Q: What is the target, and where does the binder sit on it?

A: It is a bacterial protein containing a winged helix-turn-helix domain. The binder, an antibody Fv, covers a largely helical surface along with nearby loops and a little of a strand. All structures and binding effects here are model predictions, not experimental findings.

Q: The target's sequence is: MAEERFQTLHPDPGKQGENIVKWKYEAVRAALLQQIPDQGEGALFSELPDGVRKALSPKQLDELGSVSWYVTTVKLDLEARGEIRRVSGRGPQRLLRNGD

The starting binder is: VH: EVQLVESGGGLVQPGGSLRLSCAASGYTSDSYFINWVRQAPGKGLEWMGWIFVSEGYTIYADSVKGRFTFSLDTSKSTAYLQMNSLRAEDTAVYYCARTGYDDVLDYWGQGTLVTVSS VL: DIQMTQSPSSLSASVGDRVTITCKASQNIYKYLAWYQQKPGKAPKALIYSASKLQSGVPYRFSGSGSGTDFTLTISSLQPEDFATYYCQQNYGSVSTFGQGTKVEIK

Predicted complex (target, then binder):
């Protein structure tokens, strides 16, 4: 894959994201957004790594590295950019897409 | 460079509680997981789960759900393992270990012994 | 959970021997497998990640191979410091699991 890199964001003030290989960011971002709905109860964050594993090709999985790490890193970036949000309330973390 | 140090192990009676600490140092990012791994005397390694240091998100192995809780004190760069309702089979050396983007436990603490006995 | 089965449970070998340890996953884990070495009284040490990639500082006599369900750790010429217990670990699933370990002893 290309060695072009992408700087992710972190939603917490004063924290920086991670500089990662761009194809890894784009592949994980696409897989996450396909699974996170724009209405209803939201997608459980705990289930997103499995969904990403199913969405990626065998070659991508062999080259990605930690699915959980990249899912978490890209999820934080999407929150920081306002593309997704955490559903407020108690219990396990759930996520919704924000409107385009 | 990266160092992990466990503490808080000791002797505890069945039904008791104990909190273990994992102090982390020598890194520039909090984008990593602290894993808890235990090893009963003469037995193999058992993965217990992890906590993501940057956000506090957790995953637990089924064997520890409900009785054990991971938490963080980010101001001290320290992860915690709260163990409740301890049983004799929880007797083990408890390790904390780091996972980053390469999906390997690349740094381990020295371990701390928890003995659950009457 | 994904079960990891190591073979053999133990083996005896001499310095200079070629040692092969296998690990089998209960389902396809692609290359999400790591190998660890543990000496008595010490924490485990990472040897191999991503099935075949050598961790920094690990001697070249250690190698890993395999993908899918069948994985192998090879020590090409056993040294005195290699007598230890070896574990595989899968990191494909959200819940990670270790193999039961393989003890390599002096013959």
């Amino acid at each position: 894959m290309a060695e072009e890199r992408f700087q992710t964001l972190h939603p917490d003030p004063g924290k920086q994201g991670e500089n990662i290989v761009k194809w890894k960011y784009e592949a994980v971002r696409a897989a996450l957004l396909q699974q996170i709905p724009d209405q209803g109860e939201g997608a459980l964050f705990s289930e997103l790594p499995d969904g990403v594993r199913k969405a990626l090709s065998p070659k991508q999985l062999d080259e990605l590295g930690s699915v959980s790490w990249y899912v978490t890193t890209v999820k934080l970036d999407l929150e920081a950019r306002g593309e997704i949000r955490r559903v407020s309330g108690r219990g396990p973390q759930r996520l919704l897409r924000n409107g385009d | 460079e990266v160092q992990l140090v466990e503490s808080g192990g000791g002797l505890v009676q069945p039904g008791g509680s104990l909190r273990l600490s994992c102090a982390a140092s020598g890194y520039t990012s909090d984008s990593y997981f602290i894993n808890w791994v235990r090893q009963a005397p003469g037995k193999g390694l058992e993965w217990m789960g992890w906590i993501f240091v940057s956000e506090g998100y957790t995953i637990y192995a089924d064997s520890v759900k409900g009785r054990f809780t991971f938490s963080l004190d980010t101001s001290k760069s320290t992860a915690y393992l709260q163990m409740n309702s301890l049983r004799a089979e929880d007797t083990a050396v408890y390790y904390c270990a780091r996972t980053g983007y390469d999906d390997v436990l690349d740094y381990w603490g020295q371990g701390t012994l928890v003995t659950v006995s009457s | 959970d994904i079960q990891m089965t190591q073979s053999p449970s133990s083996l005896s070998a001499s310095v200079g021997d070629r040692v092969t340890i296998t690990c089998k996953a209960s389902q396809n884990i692609y290359k999400y497998l790591a190998w660890y070495q543990q000496k008595p009284g010490k924490a485990p040490k990472a040897l191999i990640y991503s099935a075949s990639k050598l961790q920094s500082g690990v001697p070249y006599r250690f190698s890993g191979s395999g993908s899918g369900t069948d994985f192998t750790l090879t020590i090409s010429s056993l040294q005195p410091e290699d007598f230890a217990t070896y574990y595989c670990q899968q990191n494909y699933g959200s819940v990670s699991t270790f193999g039961q370990g393989t003890k390599v002893e002096i013959k």

How are residues named?

A: Numbering is sequential along each chain. Binder residues carry VH or VL, and all others belong to the target.

Q: The first candidate is VH G100->S. How does it compare with the start?

A: It is expected to be a stronger binder and becomes the running best. Glycine and serine both only graze S66 and W69, so direct contacts don't explain the gain. Serine may steady CDR-H3 by limiting backbone freedom. Elsewhere, VH E55 trades its salt bridge to K75 for one to K15.

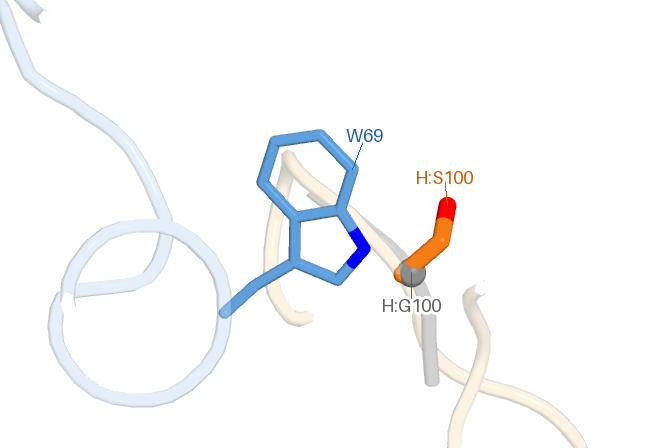
VH G100->S beside target W69, with the old side chain gray, the new one orange and the target blue. In every panel, a dashed line is a polar contact in that particular model; the text follows the consensus of the predictions, so the two can differ.

Q: What about VH Y101->P, next door?

A: Predicted affinity is much lower. The tyrosine lies against W69 and Y70, and its backbone hydrogen-bonds to that of S66. Proline keeps the bond and the W69 contact but loses Y70. Its small, rigid ring may be a poor substitute on this aromatic surface.

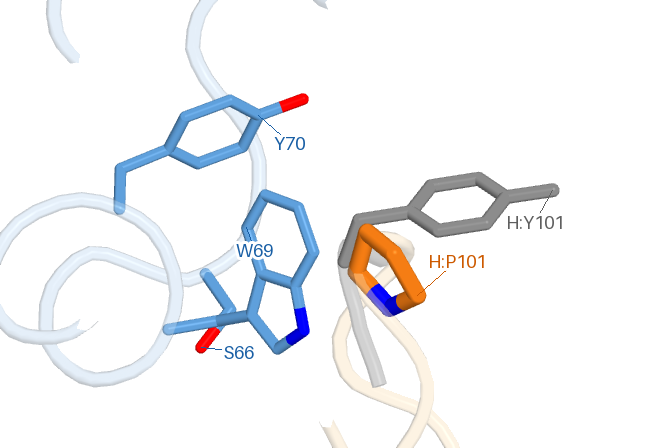
VH Y101->P with target S66, W69 and Y70.

Q: And VH D103->G, in the same loop?

A: The predicted effect is about neutral, so the edit is not kept. Aspartate rests on S66 and hydrogen-bonds to it, whereas glycine hardly reaches it. That bond apparently adds little, or glycine compensates in some other way.

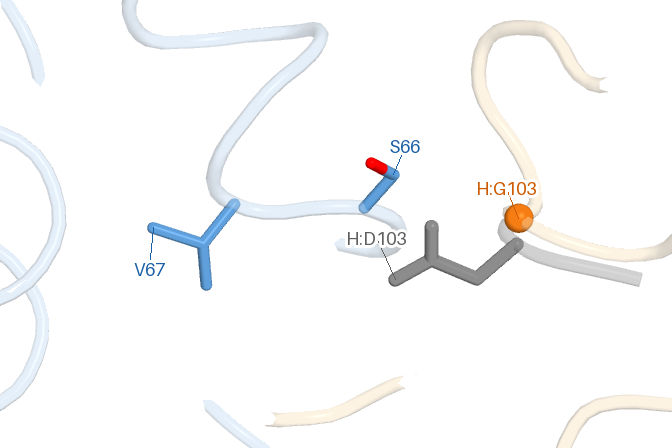
VH D103->G with target S66 and V67.

Q: How does VL S94->E fare?

A: Predicted affinity is essentially unchanged, and the running best stands. This CDR-L3 serine hydrogen-bonds to D50 and R53. Glutamate gives up those bonds and only brushes R53, forming no salt bridge despite the opposite charge.

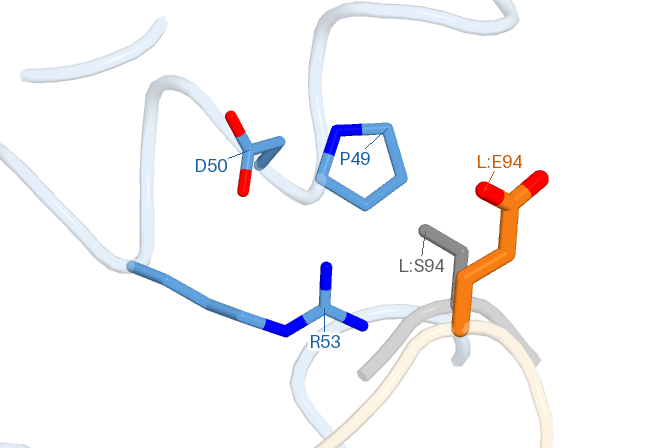
VL S94->E with target P49, D50 and R53.

Q: What does VH Y57->R do in CDR-H2?

A: It is predicted to destabilize the complex greatly. Tyrosine touches F45 and T72 and hydrogen-bonds to K75 and R86. Arginine lies against F45 and Q93 without those bonds. It also brings a positive charge toward a lysine and an arginine, which probably adds to the cost.

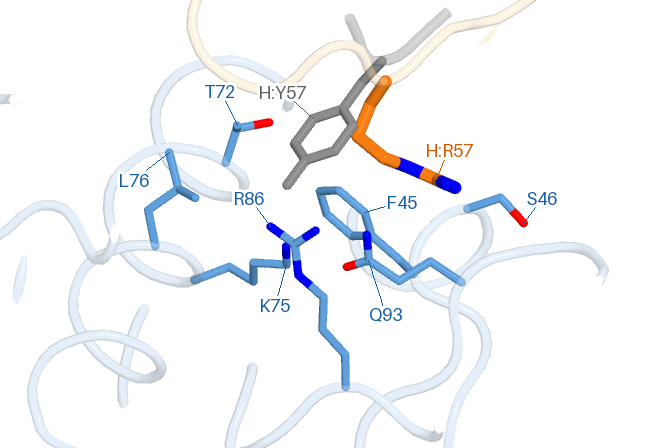
VH Y57->R with target F45, T72, K75, R86 and Q93.

Q: What happens with VH E55->D + VH Y101->P?

A: The pair is computed to be highly unfavorable. The glutamate makes salt bridges with K15 and R86, hydrogen-bonds to H10 and touches L76. The shorter aspartate pairs with K75 and R86 and loses the rest. Proline again loses Y70, and since it carries a large predicted penalty alone, the aspartate's share is unclear.

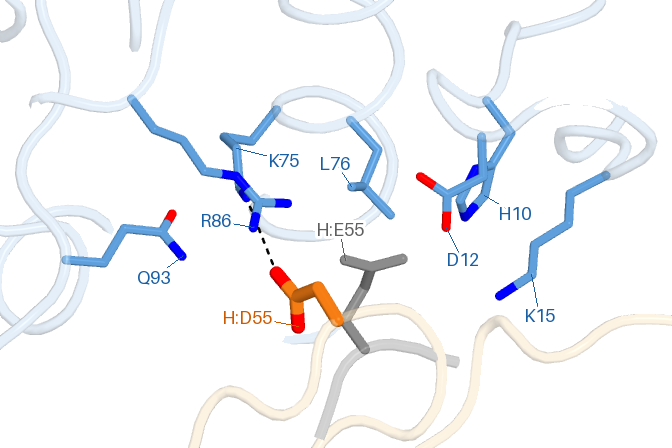
VH E55->D with target H10, K15, K75, L76 and R86.

Q: What about VL Y32->Q in CDR-L1?

A: This candidate is expected to be a weaker binder. The tyrosine fits against L61, G65 and V67 and hydrogen-bonds to the backbone of L61 and G65. Glutamine makes only glancing contact with them. The spot seems to suit a broad ring with a polar tip, and a flexible amide does not stand in for it.

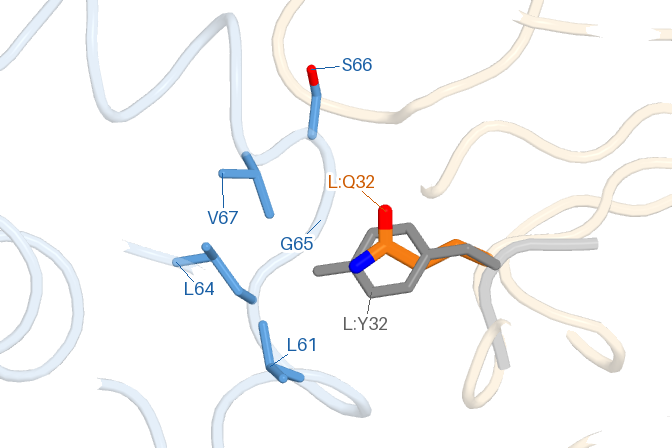
VL Y32->Q with target L61, G65 and V67.

Q: And the same swap in CDR-L3, VL Y92->Q?

A: The predicted effect is strongly negative. Tyrosine lies against R53 and hydrogen-bonds to it through the binder's backbone. Glutamine still touches and hydrogen-bonds to R53, so the contacts hardly account for so large a drop. An aromatic face may suit arginine's flat charged group better, or may help shape the loop.

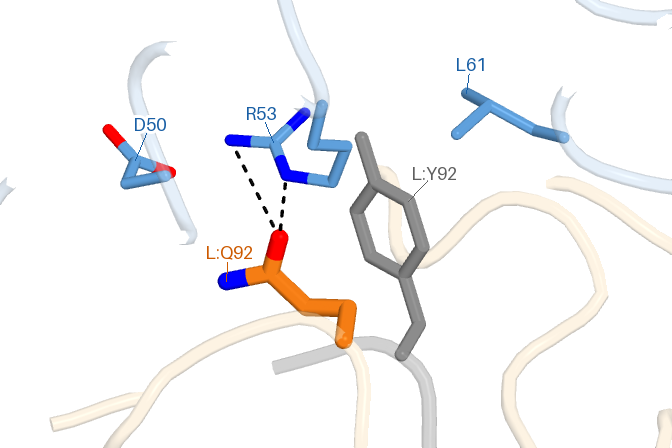
VL Y92->Q with target D50, R53 and L61.

Q: How does VH Y101->P + VL S94->E come out?

A: Predicted affinity falls far below that of the running best. Proline loses Y70, and glutamate loses the serine's bonds to D50 and R53. Judging by the single edits, the proline is the likely cause.

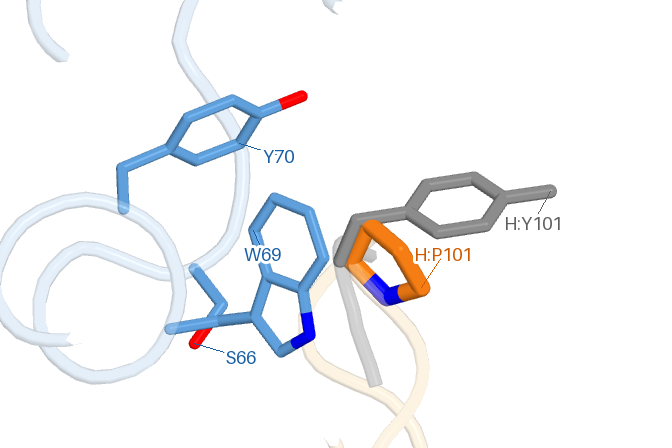
VH Y101->P with target S66, W69 and Y70.

Q: What about VH Y57->A + VL G93->V?

A: The pair is predicted to stabilize the complex, and this candidate becomes the running best, retaining VH S100. Alanine keeps the F45 contact but gives up T72 and the bonds to K75 and R86. Meanwhile VH W50 settles against F45 and S68, and VH F52 reaches L76, so removing bulk may let neighboring rings come closer. Valine only skims D50 and R53, much as glycine skims R53. This comparison alone cannot divide the credit.

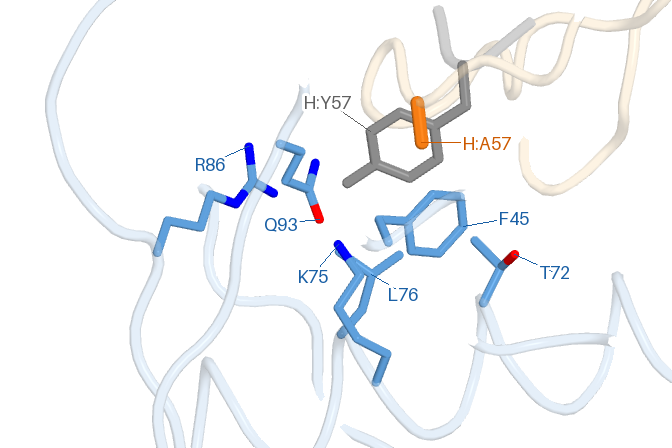
VH Y57->A with target F45, T72, K75 and R86.

Q: From there, what does VH A57->Y + VH S100->G do?

A: It is expected to give a much weaker binder. Tyrosine touches F45, K75 and Q93 and hydrogen-bonds to Q93, but the new contacts of VH W50 and VH F52 disappear. Glycine, like serine, stays at the fringe of S66 and W69. Either reversal could contribute.

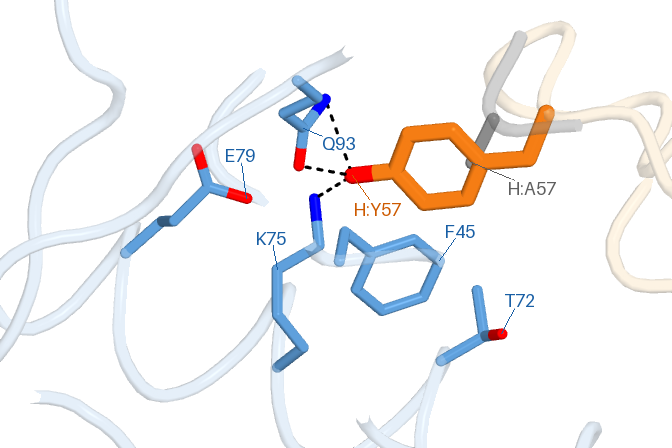
VH A57->Y with target F45, K75 and Q93.

Q: And VH A57->Y + VH Y101->P?

A: This is computed to be very unfavorable. Tyrosine adds contact with S46 and a hydrogen bond to its backbone, while VH W50 leaves F45 and S68, and VH I59 leaves P49. Proline preserves the S66 bond and the W69 contact, so the visible losses center on CDR-H2.

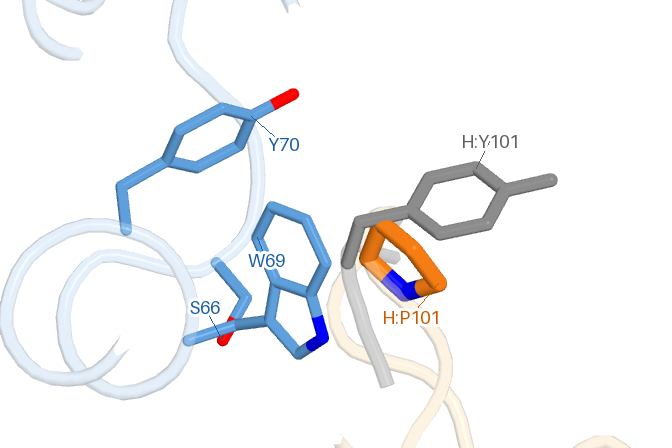
VH Y101->P with target S66, W69 and Y70.

Q: What does VH A57->Y do by itself?

A: Predicted affinity is far lower. Beyond the F45 contact it shares with alanine, tyrosine reaches T72 and Q93 and hydrogen-bonds to K75 and Q93. Yet VH W50 loses F45, and VH E55 loses its salt bridge to K75. With VL V93 still present, this isolates the predicted benefit of alanine. A residue can gain contacts of its own while apparently spoiling more valuable ones nearby.

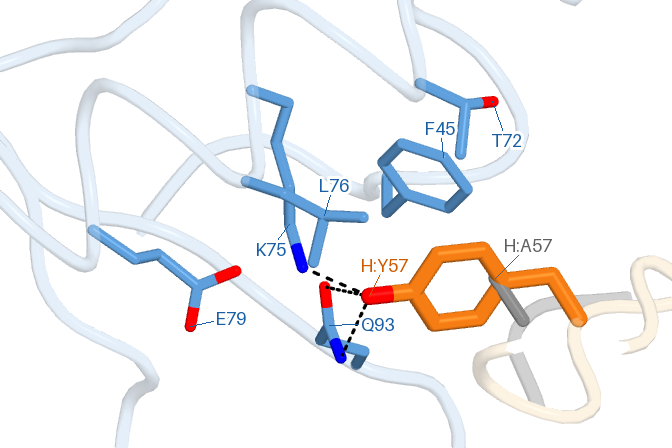
VH A57->Y with target F45, T72, K75 and Q93.

Q: How about VH S100->G + VL S94->E?

A: The predicted effect is large and negative. In the running best, VL S94 hydrogen-bonds to D50 through both backbone and side chain. Glutamate loses these bonds and presses a like charge against D50, while VH I59 loses P49. The glycine changes no direct contact but undoes an earlier predicted gain. Glutamate alone is about neutral on the earlier design, so the blame cannot be assigned cleanly.

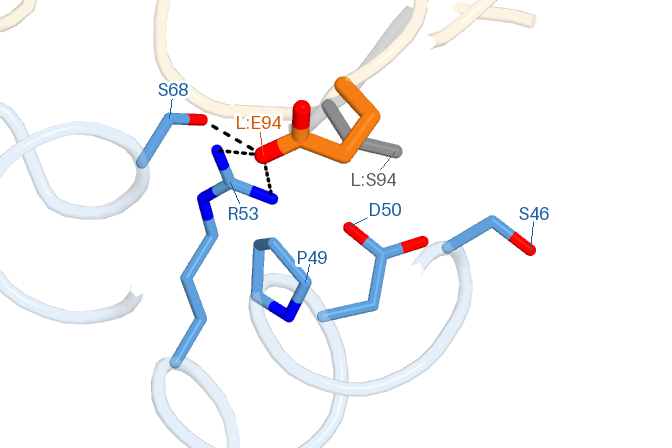
VL S94->E with target P49, D50 and R53.

Q: What comes of VH Y101->P + VL V93->I?

A: Together they are predicted to destabilize the complex. Proline keeps the S66 bond and the W69 contact, and isoleucine sits as loosely by D50 and R53 as valine does. VL Y32 no longer rests on G65, but the contacts otherwise say little about the decline.

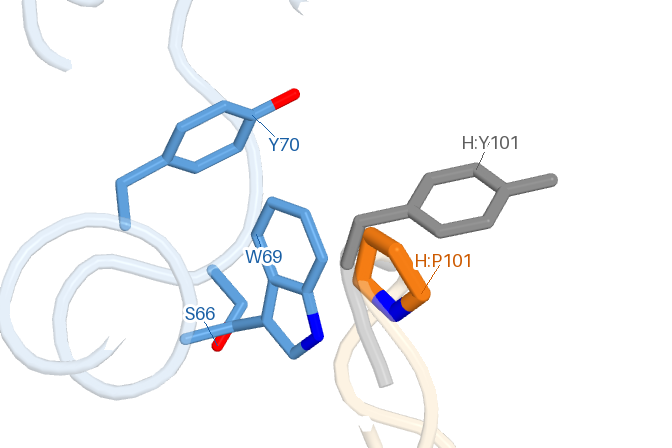
VH Y101->P with target S66, W69 and Y70.

Q: And VH Y101->P alone, on this running best?

A: It is computed to be unfavorable, much like the previous pair, suggesting that the isoleucine matters little. Here tyrosine has no Y70 contact to lose, and both residues engage S66 and W69. Losing Y70 therefore cannot be the whole explanation for proline's penalty. A poorer fit to W69 or a constrained loop would suit both backgrounds.

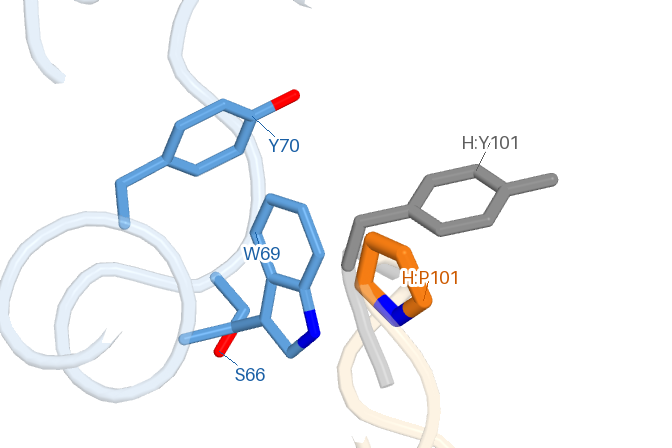
VH Y101->P with target S66, W69 and Y70.

Q: What about VH E55->D + VH A57->Y?

A: The candidate is expected to be a far weaker binder. Glutamate makes salt bridges with K75 and R86 and hydrogen-bonds to Q93, whereas aspartate keeps only the L76 contact. Tyrosine bonds to the backbone of S46, but VH W50 loses F45 and S68, and VH F52 loses L76. The tyrosine alone carries a large predicted penalty, so the aspartate's own cost remains uncertain.

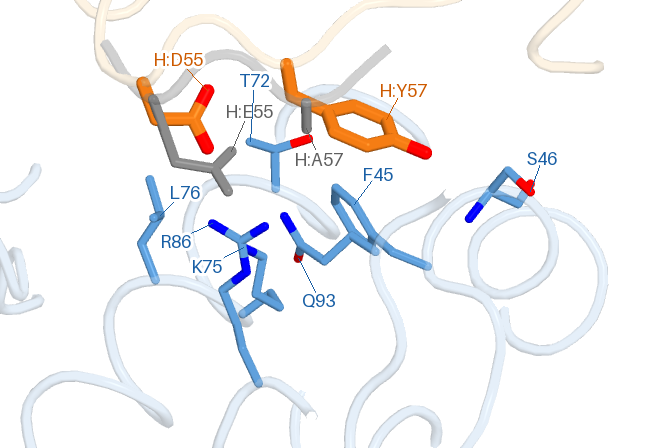
VH E55->D + VH A57->Y with target F45, S46, K75, L76, R86 and Q93.

Q: Which design is best overall?

A: The one carrying VH Y57->A + VH G100->S + VL G93->V. Its predicted affinity is much higher than that of the start, and its interface is modelled with confidence.

Its sequence is: VH: EVQLVESGGGLVQPGGSLRLSCAASGYTSDSYFINWVRQAPGKGLEWMGWIFVSEGATIYADSVKGRFTFSLDTSKSTAYLQMNSLRAEDTAVYYCARTSYDDVLDYWGQGTLVTVSS VL: DIQMTQSPSSLSASVGDRVTITCKASQNIYKYLAWYQQKPGKAPKALIYSASKLQSGVPYRFSGSGSGTDFTLTISSLQPEDFATYYCQQNYVSVSTFGQGTKVEIK

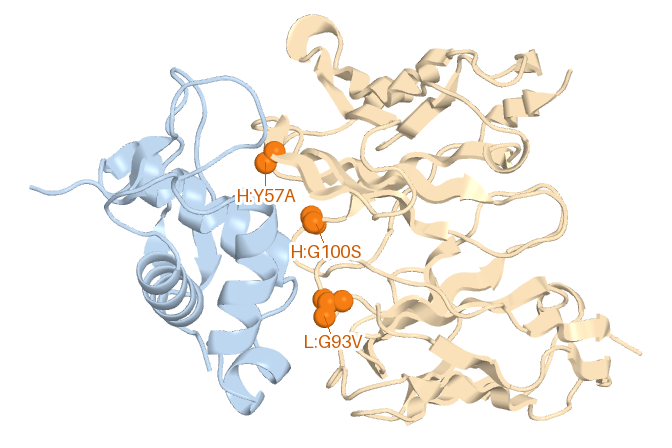
The final complex, with the target pale blue, the binder pale orange and side chains that differ from the start as orange spheres.

Q: What does this target want from a binder?

A: The predictions favor aromatic side chains at VH Y101 against W69, VL Y32 against L61, G65 and V67, and VL Y92 against R53. They favor a small alanine at VH 57, apparently leaving room for VH W50 on F45 and S68 and for VH F52 on L76. Serine is preferred to glycine at VH 100, while the contribution of VL V93 is never isolated.

Around this core, the modelled interface has the acidic VH E55 pairing with K75 and R86, and the small, polar VL S94 bonding to D50. Unedited contacts also include VH D30 with K15, VH S29 and VH S31 with E18, VH F33 with W69, and VL Y30 with P58 and L61. VH 103 appears to tolerate losing its side chain.

The predictions argue against proline at VH 101, tyrosine or arginine at VH 57, and glutamine at VL 32 or VL 92. Aspartate at VH 55 and glutamate at VL 94 show no predicted benefit, though the evidence against them is less direct.